Side-chain swaps in a nanobody against a Bacillales receiver domain

This site asks a binder to cover greasy side chains while accommodating the negative charges beside them. The target is a cyclic-phosphate processing receiver domain-containing protein from Bacillales, and its surface here mixes leucines and a phenylalanine with helical glutamates. All structures, and all verdicts on whether a swap strengthens, weakens or maintains binding, come from computation rather than measurement.

Target sequence: MSLNVFLDDARPCPAGFTAARNFAECILLLEEFEVNVLSLDHDLGENKTGYDVAQWLVNHTRWPNEVFLHSSSLASRDKMYQLLVRHAPGHVTVHPGPIS

Starting nanobody: QVQLQESGGGLVQAGGSLRLSCTYSGQTSSIAVIGWFRQAPGKERETVATIRIRSGRIQYADAVKGRFTISRDNAKDTVYLEMNSLKPEDTAVYYCASVSRPSANTYKINWGQGTQVTVSS

Co-folded model of the target and the binder:
Amino acid sequence: MSLNVFLDDARPCPAGFTAARNFAECILLLEEFEVNVLSLDHDLGENKTGYDVAQWLVNHTRWPNEVFLHSSSLASRDKMYQLLVRHAPGHVTVHPGPIS
Amino acid sequence: QVQLQESGGGLVQAGGSLRLSCTYSGQTSSIAVIGWFRQAPGKERETVATIRIRSGRIQYADAVKGRFTISRDNAKDTVYLEMNSLKPEDTAVYYCASVSRPSANTYKINWGQGTQVTVSS
């Protein structure tokens, strides 16, 4: 019914996840499918970042049920976390770190 | 796996028309979404138009609405992009892409090689 999305330009995608390798792929999946779990890296090897995906969610009504942040940069995770938690709908859970 | 091959790109004058074709093959019954994307020099890849295979639902980027038409020929496993009233800002490499479900709960995005469209003033 819904899918789990792992946004990362390089790392192996976890089992049960669909990989998005850049901003455009991630937006395609969010627009076309119901997404249950979205896990965001920050750096994508392009001009757009995971922060831009977080901003896209803020500006749209297509939120996943849960968001995780798997960037190794504490500063990048905190920036994305603060943006998302401030704007997320009540049914959405935003986690400050990666899937355990 | 799904393979995609674009064709139909070329040089055209502003105001002109082109028709792009994308033939898809392989595990084509697994395709859920197929569409067209473009990337201009120095810019990010962007969505142009998509079709949901089961429902037939079509979406267009605002920049191309009213000028471009996406369609599909089921008999030929081909998706088309008819581009009318072309402008220099439509100059880009155009990619066909599919979102397919090769196994239970995972999807894969497959890209074609791209075809160059150049619109001269």
């Amino acid at each position: 019914m819904s899918l789990n999305v792992f946004l990362d330009d390089a790392r192996p995608c976890p089992a049960g996840f669909t990989a998005a390798r850049n901003f455009a792929e991630c937006i395609l999946l969010l627009e076309e499918f119901e997404v249950n779990v979205l896990s965001l890296d920050h750096d994508l090897g392009e001009n757009k970042t995971g922060y831009d995906v977080a901003q896209w969610l803020v500006n749209h009504t297509r939120w996943p049920n849960e968001v995780f942040l798997h960037s190794s940069s504490l500063a990048s995770r905190d920036k994305m976390y603060q943006l998302l938690v401030r704007h997320a709908p009540g049914h959405v859970t935003v986690h400050p770190g990666p899937i355990s | 796996q799904v393979q995609l091959q674009e064709s139909g790109g070329g040089l055209v004058q502003a105001g002109g028309s082109l028709r792009l074709s994308c033939t898809y093959s392989g595990q084509t019954s697994s395709i859920a979404v197929i569409g067209w994307f473009r990337q201009a020099p120095g810019k990010e890849r962007e969505t142009v138009a998509t079709i949901r295979i089961r429902s037939g639902r079509i979406q267009y980027a605002d920049a191309v609405k009213g000028r471009f038409t996406i369609s599909r020929d089921n008999a030929k496993d081909t998706v088309y992009l008819e581009m009318n009233s072309l402008k220099p800002e439509d100059t880009a490499v155009y990619y066909c892409a599919s979102v397919s479900r090769p196994s239970a709960n995972t999807y894969k995005i497959n890209w074609g090689q791209g075809t160059q469209v150049t619109v001269s003033s």

Numbering runs sequentially along each chain, without an antibody scheme. Swaps are always in the nanobody, whose binding loops are CDR1, CDR2 and CDR3. Each candidate is built on and compared with the current lead, initially the starting nanobody.

1. Swapping Tyr107 to Gln sharply reduces predicted binding. In the current lead, this CDR3 tyrosine rests against target Leu3, Thr18 and Phe33 and makes a backbone hydrogen bond to Thr18. The candidate cannot be placed reliably on the target. Glutamine keeps the backbone groups, so the likely loss is the broad ring covering this largely nonpolar patch.

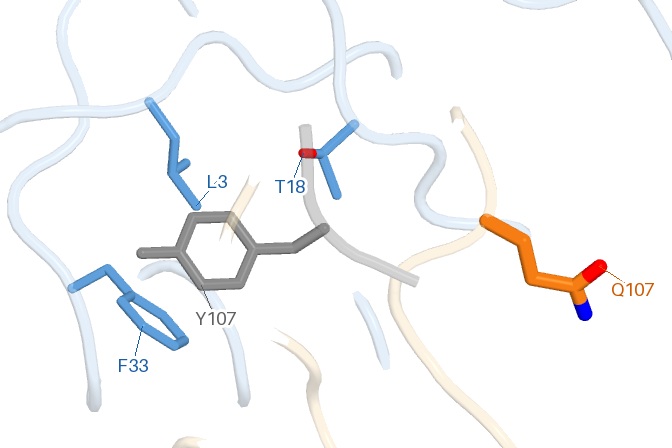
Tyr107 to Gln, overlaid on the earlier pose, beside target Leu3, Thr18 and Phe33, with the old side chain gray, the new one orange and target residues blue. Throughout, dashed lines are the polar contacts of just the one model drawn; only those that persist from model to model count as bonds in the text.

2. With Asn105 to Ile and Ile109 to Arg, both in CDR3, computed binding drops steeply. Asn105 only grazes target Gly16 and Thr18, whereas Ile109 lies against target Glu25 and Leu29. No trustworthy pose emerges. Arginine might pair with Glu25 but is a poor cover for Leu29, though either swap could be responsible.

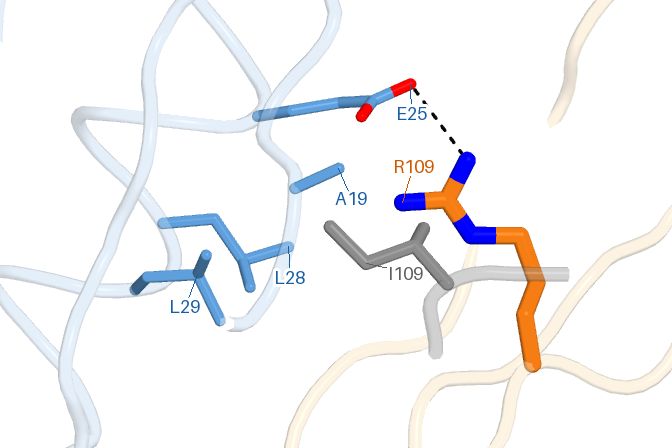
Ile109 to Arg, with target Glu25, Leu28 and Leu29.

3. The candidate carrying Val33 to Ile and Arg52 to Phe is predicted to bind far worse. Val33 in CDR1 touches target Glu32 and Phe33. Arg52 in CDR2 forms a salt bridge with that glutamate and hydrogen-bonds to its backbone. The new pose is uncertain, but phenylalanine can make neither polar bond, and isoleucine may add crowding.

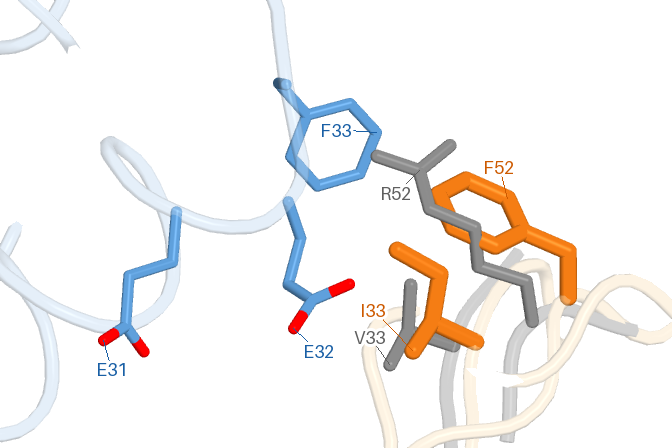
Arg52 to Phe and Val33 to Ile, with target Glu31, Glu32 and Phe33.

4. Predicted affinity is much lower after Val33 to Asp and Tyr107 to Phe. No dependable pose is found. Aspartate brings a negative charge to where valine meets target Glu32 and Phe33, plausibly repelling the first and suiting the second poorly. Phe107 retains the ring but lacks the hydroxyl, a change not tested separately.

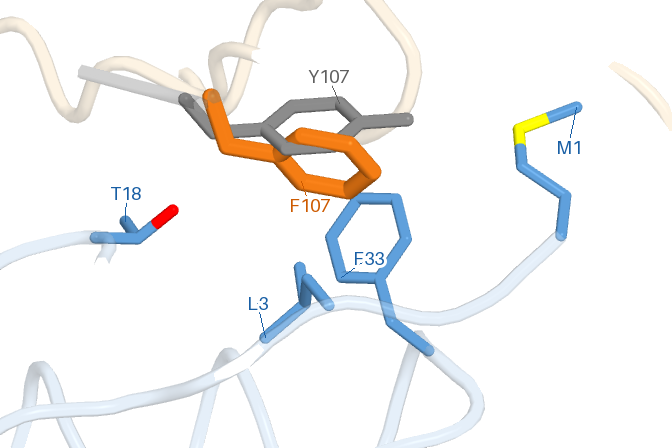
Tyr107 to Phe, with target Met1, Leu3, Thr18 and Phe33.

5. Combining Gln59 to Glu with Tyr107 to Phe is expected to hurt. Gln59 in CDR2 brushes target Glu32, so glutamate could again set like charges together, although the candidate's placement is unreliable. The loss is smaller than in candidate 4, which shares Phe107, suggesting that an acid costs more at position 33 than at 59.

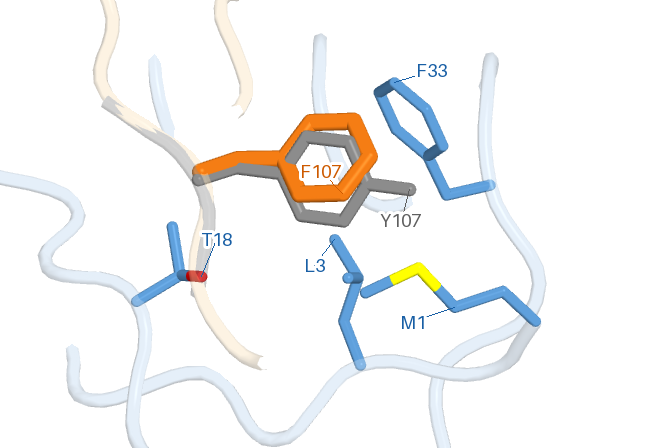
Tyr107 to Phe, shown against target Met1, Leu3, Thr18 and Phe33.

6. Val33 to Lys together with Thr50 to Lys greatly reduces predicted binding. Both original residues contact target Glu32, Thr50 through a hydrogen bond from CDR2. Positive charge looks complementary here, yet the candidate finds no convincing pose. Two long, charged side chains may not fit where two compact ones sit.

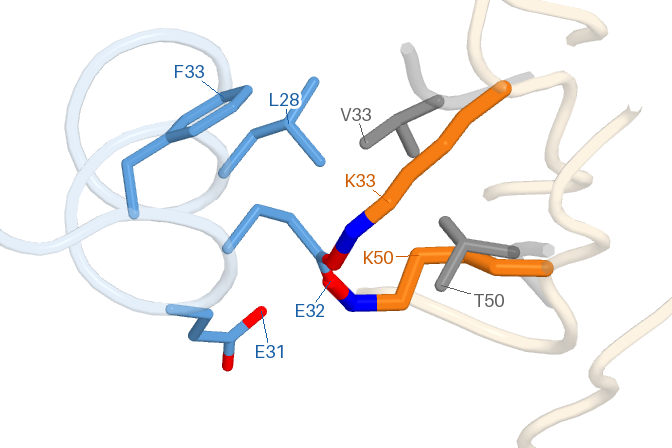
Thr50 to Lys and Val33 to Lys, with target Leu28, Glu32 and Phe33.

7. Computed binding falls a long way with Thr50 to Asn and Ile109 to Arg. Asparagine could in principle replace threonine's hydrogen bond to target Glu32, but the pose is too doubtful to tell. Arg109 is shared with candidate 2, adding to the suspicion that the contact with target Leu29 needs a nonpolar partner.

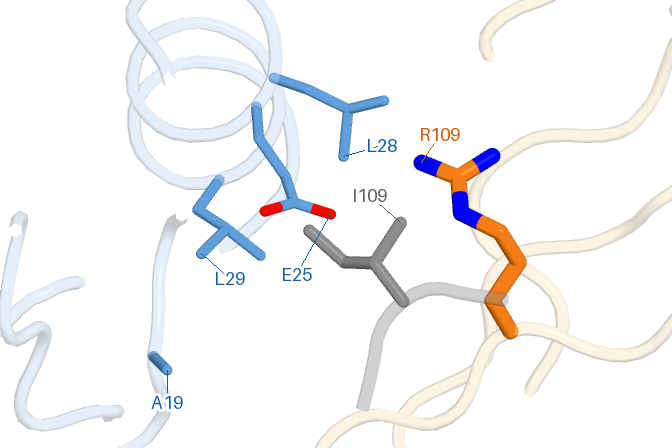
Ile109 to Arg, shown beside target Ala19, Glu25, Leu28 and Leu29.

8. Arg52 to Leu plus Ile109 to Lys gives a much lower predicted affinity. Leucine cannot reproduce arginine's bonds to target Glu32, and lysine puts a charge where isoleucine covers target Leu29. With two swaps and no reliable pose, their shares of the loss are unclear.

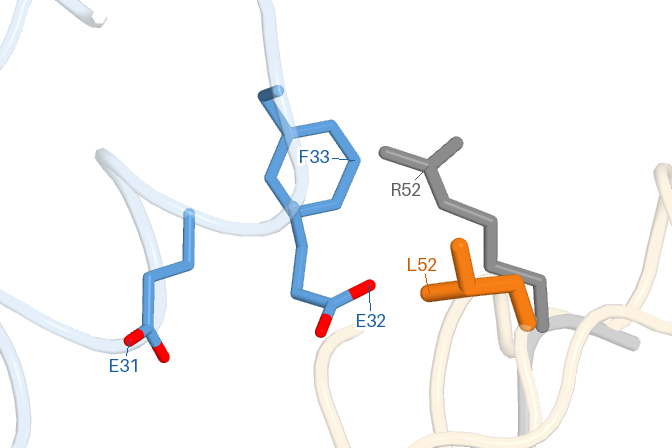
Arg52 to Leu, overlaid on the earlier pose, with target Glu31, Glu32 and Phe33.

9. With Val99 to Asn and Thr106 to Leu in CDR3, the nanobody is predicted to bind worse. It also adopts a different pose. Val99 sits against target Leu28 and Phe33; asparagine keeps Phe33 and hydrogen-bonds to the target's Glu32 backbone, but gives up Leu28. Leu106 loses threonine's contact with target Gly16. The new bond apparently does not repay the lost packing.

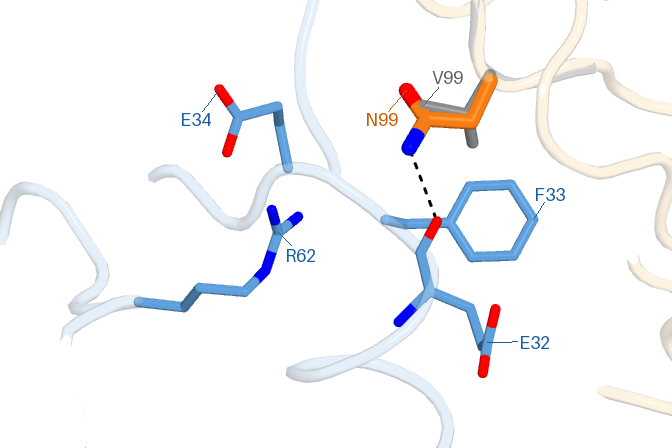
Val99 to Asn, with the old binder overlaid on the new pose, near target Glu32, Phe33 and Glu34.

10. Thr50 to Pro and Asn105 to Glu leave predicted binding essentially unchanged. Proline gives up the hydrogen bond to target Glu32 and only skims that residue and Leu28, while Glu105 stays at the margin near target Gly16. The Thr50 bond therefore seems dispensable in this combination. The starting nanobody remains the current lead.

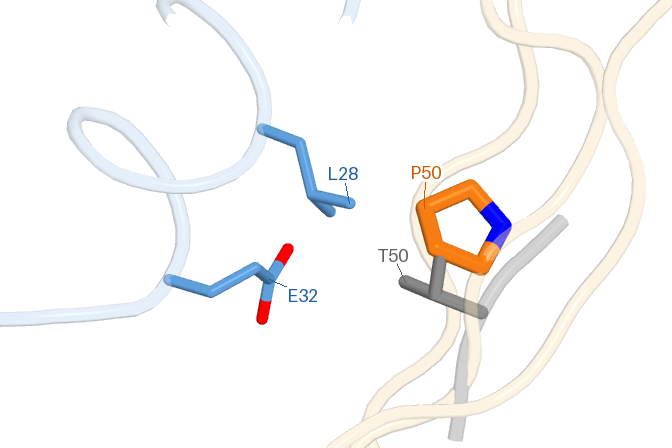
Thr50 to Pro, with target Leu28 and Glu32.

11. Predicted binding is improved by Ala32 to Val and Thr106 to Val. Position 32 in CDR1 still meets target Phe33, and position 106 still meets target Gly16, each now with more nonpolar surface. Elsewhere, nanobody Arg52 is no longer close to the like-charged target Arg62. Better packing or less repulsion could explain the gain, and both swaps enter the current lead.

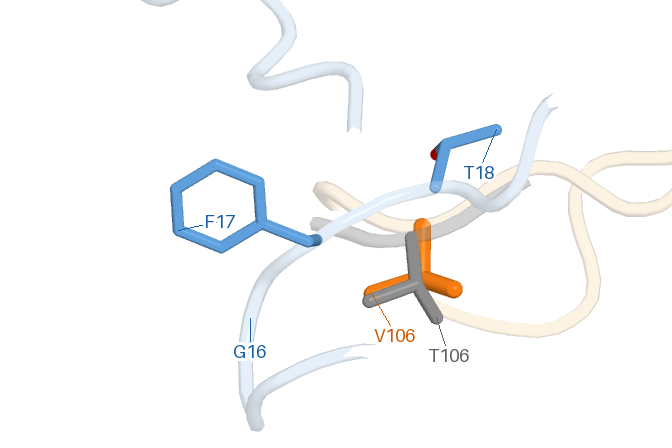
Thr106 to Val, with target Gly16, Phe17 and Thr18.

12. Thr50 to Ile with Ile109 to Leu is expected to hurt badly. Ile50 rests on target Glu32 without a hydrogen bond, Leu109 keeps target Glu25 and Leu29, and nanobody Val33 loses touch with Glu32. Since proline was tolerated at 50, the missing bond alone is an unlikely explanation. Extra bulk there, or altered branching at 109, may disturb the fit.

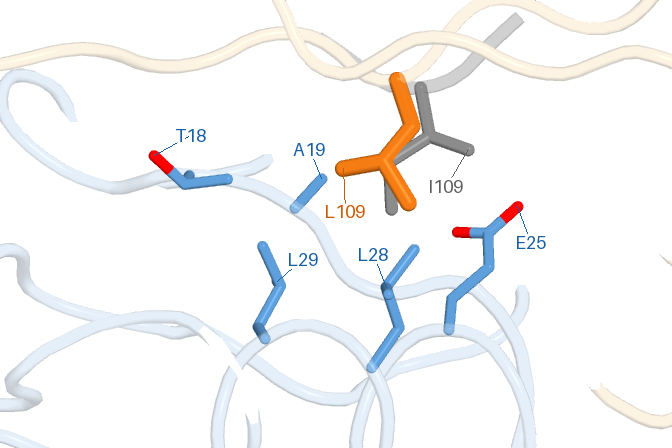
Ile109 to Leu, with target Glu25, Leu28 and Leu29.

13. For Arg52 to Leu alone, computed binding goes down. The salt bridge to target Glu32 and the hydrogen bond to its backbone both disappear, and leucine makes no lasting contact in return. This isolated swap suggests that position 52 contributes through its polar bonds.

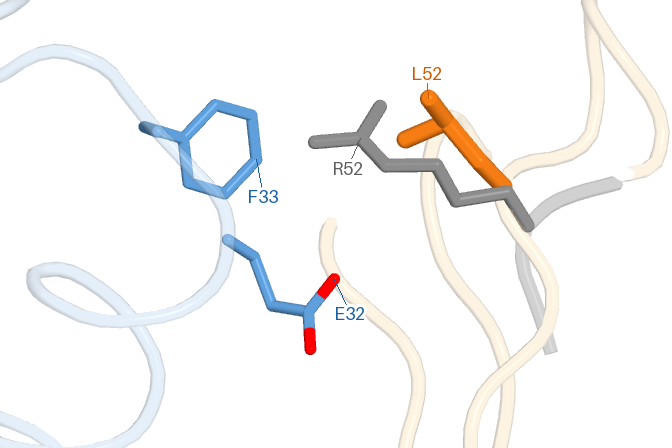
Arg52 to Leu, with target Glu32 and Phe33.

14. The pairing of Val32 to Gly and Tyr107 to Glu is predicted to bind much worse. Both original side chains lean on target Phe33, and the candidate has no credible pose. Removing one and making the other acidic probably strips that ring of nonpolar cover, consistent with candidate 1.

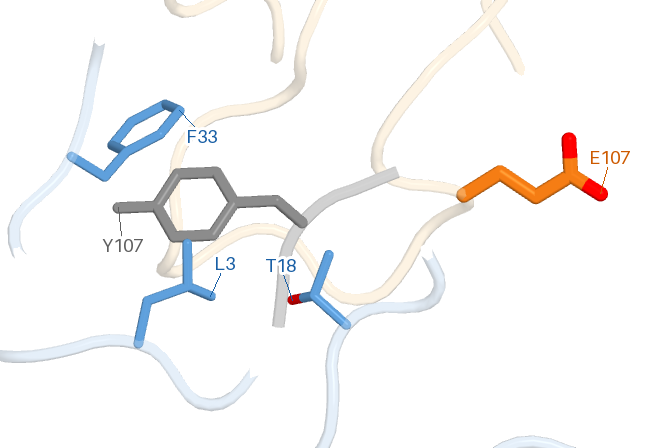
Tyr107 to Glu, overlaid on the earlier pose, with target Leu3, Thr18 and Phe33.

15. Predicted affinity is higher with Thr28 to Pro and Arg52 to Gln. Glutamine keeps the hydrogen bond to the backbone of target Glu32 and replaces the salt bridge with a second hydrogen bond. Set beside Leu52, this suggests that hydrogen bonding matters more than charge. Position 28 in CDR1 has no steady target contact either way, but proline may contribute by stiffening the loop. Both swaps are carried forward.

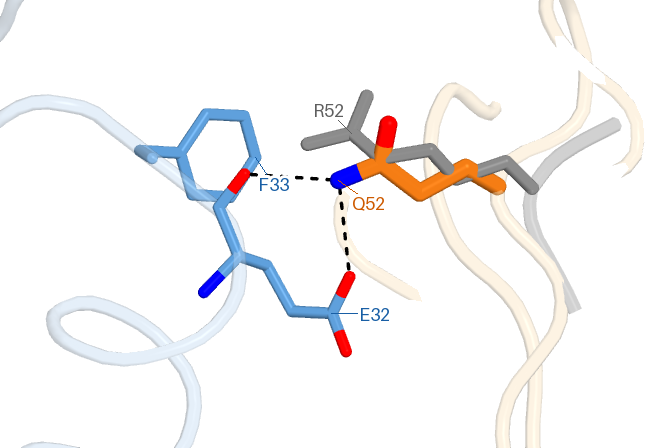
Arg52 to Gln, with target Glu32 and Phe33.

16. Computed binding goes up with Ile58 to Thr in CDR2 and Ser103 to Gly in CDR3. Neither position holds a target contact before or after. Nanobody Val106 newly reaches target Phe17, hinting at a shift in CDR3, though the cause of the gain is uncertain. This candidate becomes the current lead.

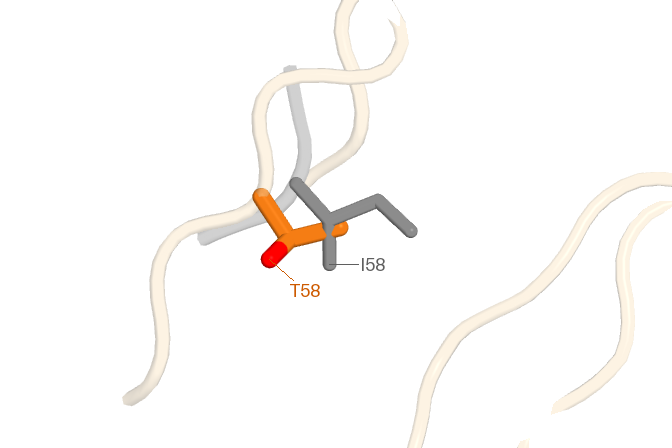
Ile58 to Thr, with no target residue near enough to be drawn.

17. With Pro102 to Ile, the nanobody is predicted to bind better. Neither residue at this CDR3 position steadily touches the target, and Val106 loses its contact with target Phe17, so the contacts do not explain the result. Removing proline's backbone constraint may let the loop settle differently. The swap is kept.

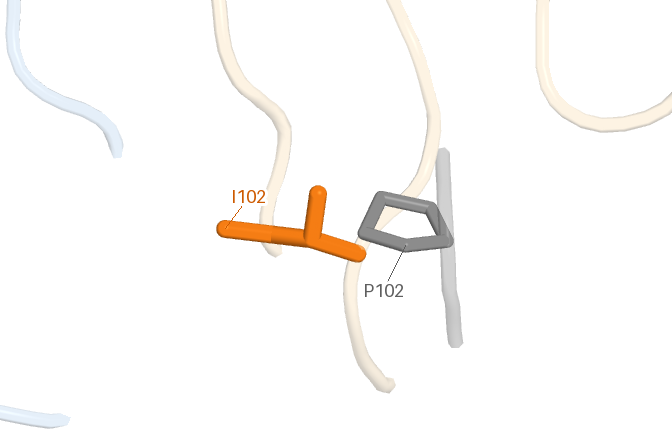
Pro102 to Ile, with no target residue close enough to show.

18. After Asn105 to Tyr, predicted binding is about the same. In the current lead, Asn105 touches target Met1; tyrosine keeps that contact, hydrogen-bonds to the Met1 backbone and reaches target Ser2. Added contacts at a possibly mobile chain end appear to be worth little, and Asn105 stays.

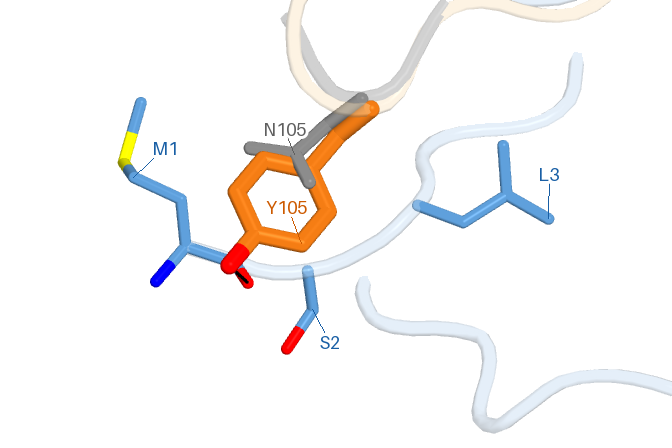
Asn105 to Tyr, with target Met1, Ser2 and Leu3.

Candidate 17 is the best design overall. It carries Thr28 to Pro, Ala32 to Val, Arg52 to Gln, Ile58 to Thr, Pro102 to Ile, Ser103 to Gly and Thr106 to Val. Its interface is modelled with confidence, and it is predicted to bind far better than the starting nanobody.

Final nanobody: QVQLQESGGGLVQAGGSLRLSCTYSGQPSSIVVIGWFRQAPGKERETVATIQIRSGRTQYADAVKGRFTISRDNAKDTVYLEMNSLKPEDTAVYYCASVSRIGANVYKINWGQGTQVTVSS

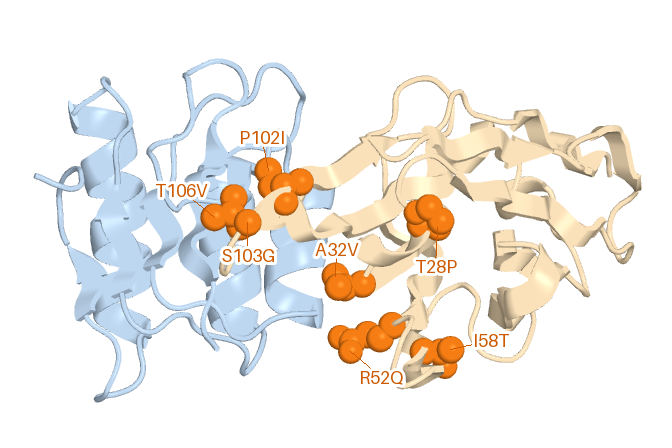
The final complex, with the target pale blue, the nanobody pale orange and side chains that differ from the start as orange spheres.

The predictions favor close-fitting nonpolar cover for the target's greasy patch. Nanobody valines at 32, 33 and 99 and the Tyr107 ring surround target Phe33, and Tyr107 also reaches target Leu3 and bonds to Thr18 through the backbone. Val99 and framework Phe37 cover target Leu28, Ile109 covers Leu29, and Val106 rests on Gly16. The case for Tyr107 is the most direct, since a single swap tests it.

For the target's glutamates, the predictions favor well-placed hydrogen-bond donors. In the final model, target Glu32 receives bonds from nanobody Thr50, Gln52 and Gln59 and a salt bridge from Arg57, while framework Trp111 bonds to target Glu25. Position 52 appears to need a polar side chain, not necessarily a charged one, and position 50 a compact one.

The swaps to avoid on this evidence are a nonpolar residue at 52, a polar replacement for the ring at 107 and, less certainly because they come only in pairs, charges at 33 or 109. Loop positions outside the contact surface, such as 102, can also raise predicted affinity, whereas extra contacts at the target's N-terminus show no computed benefit.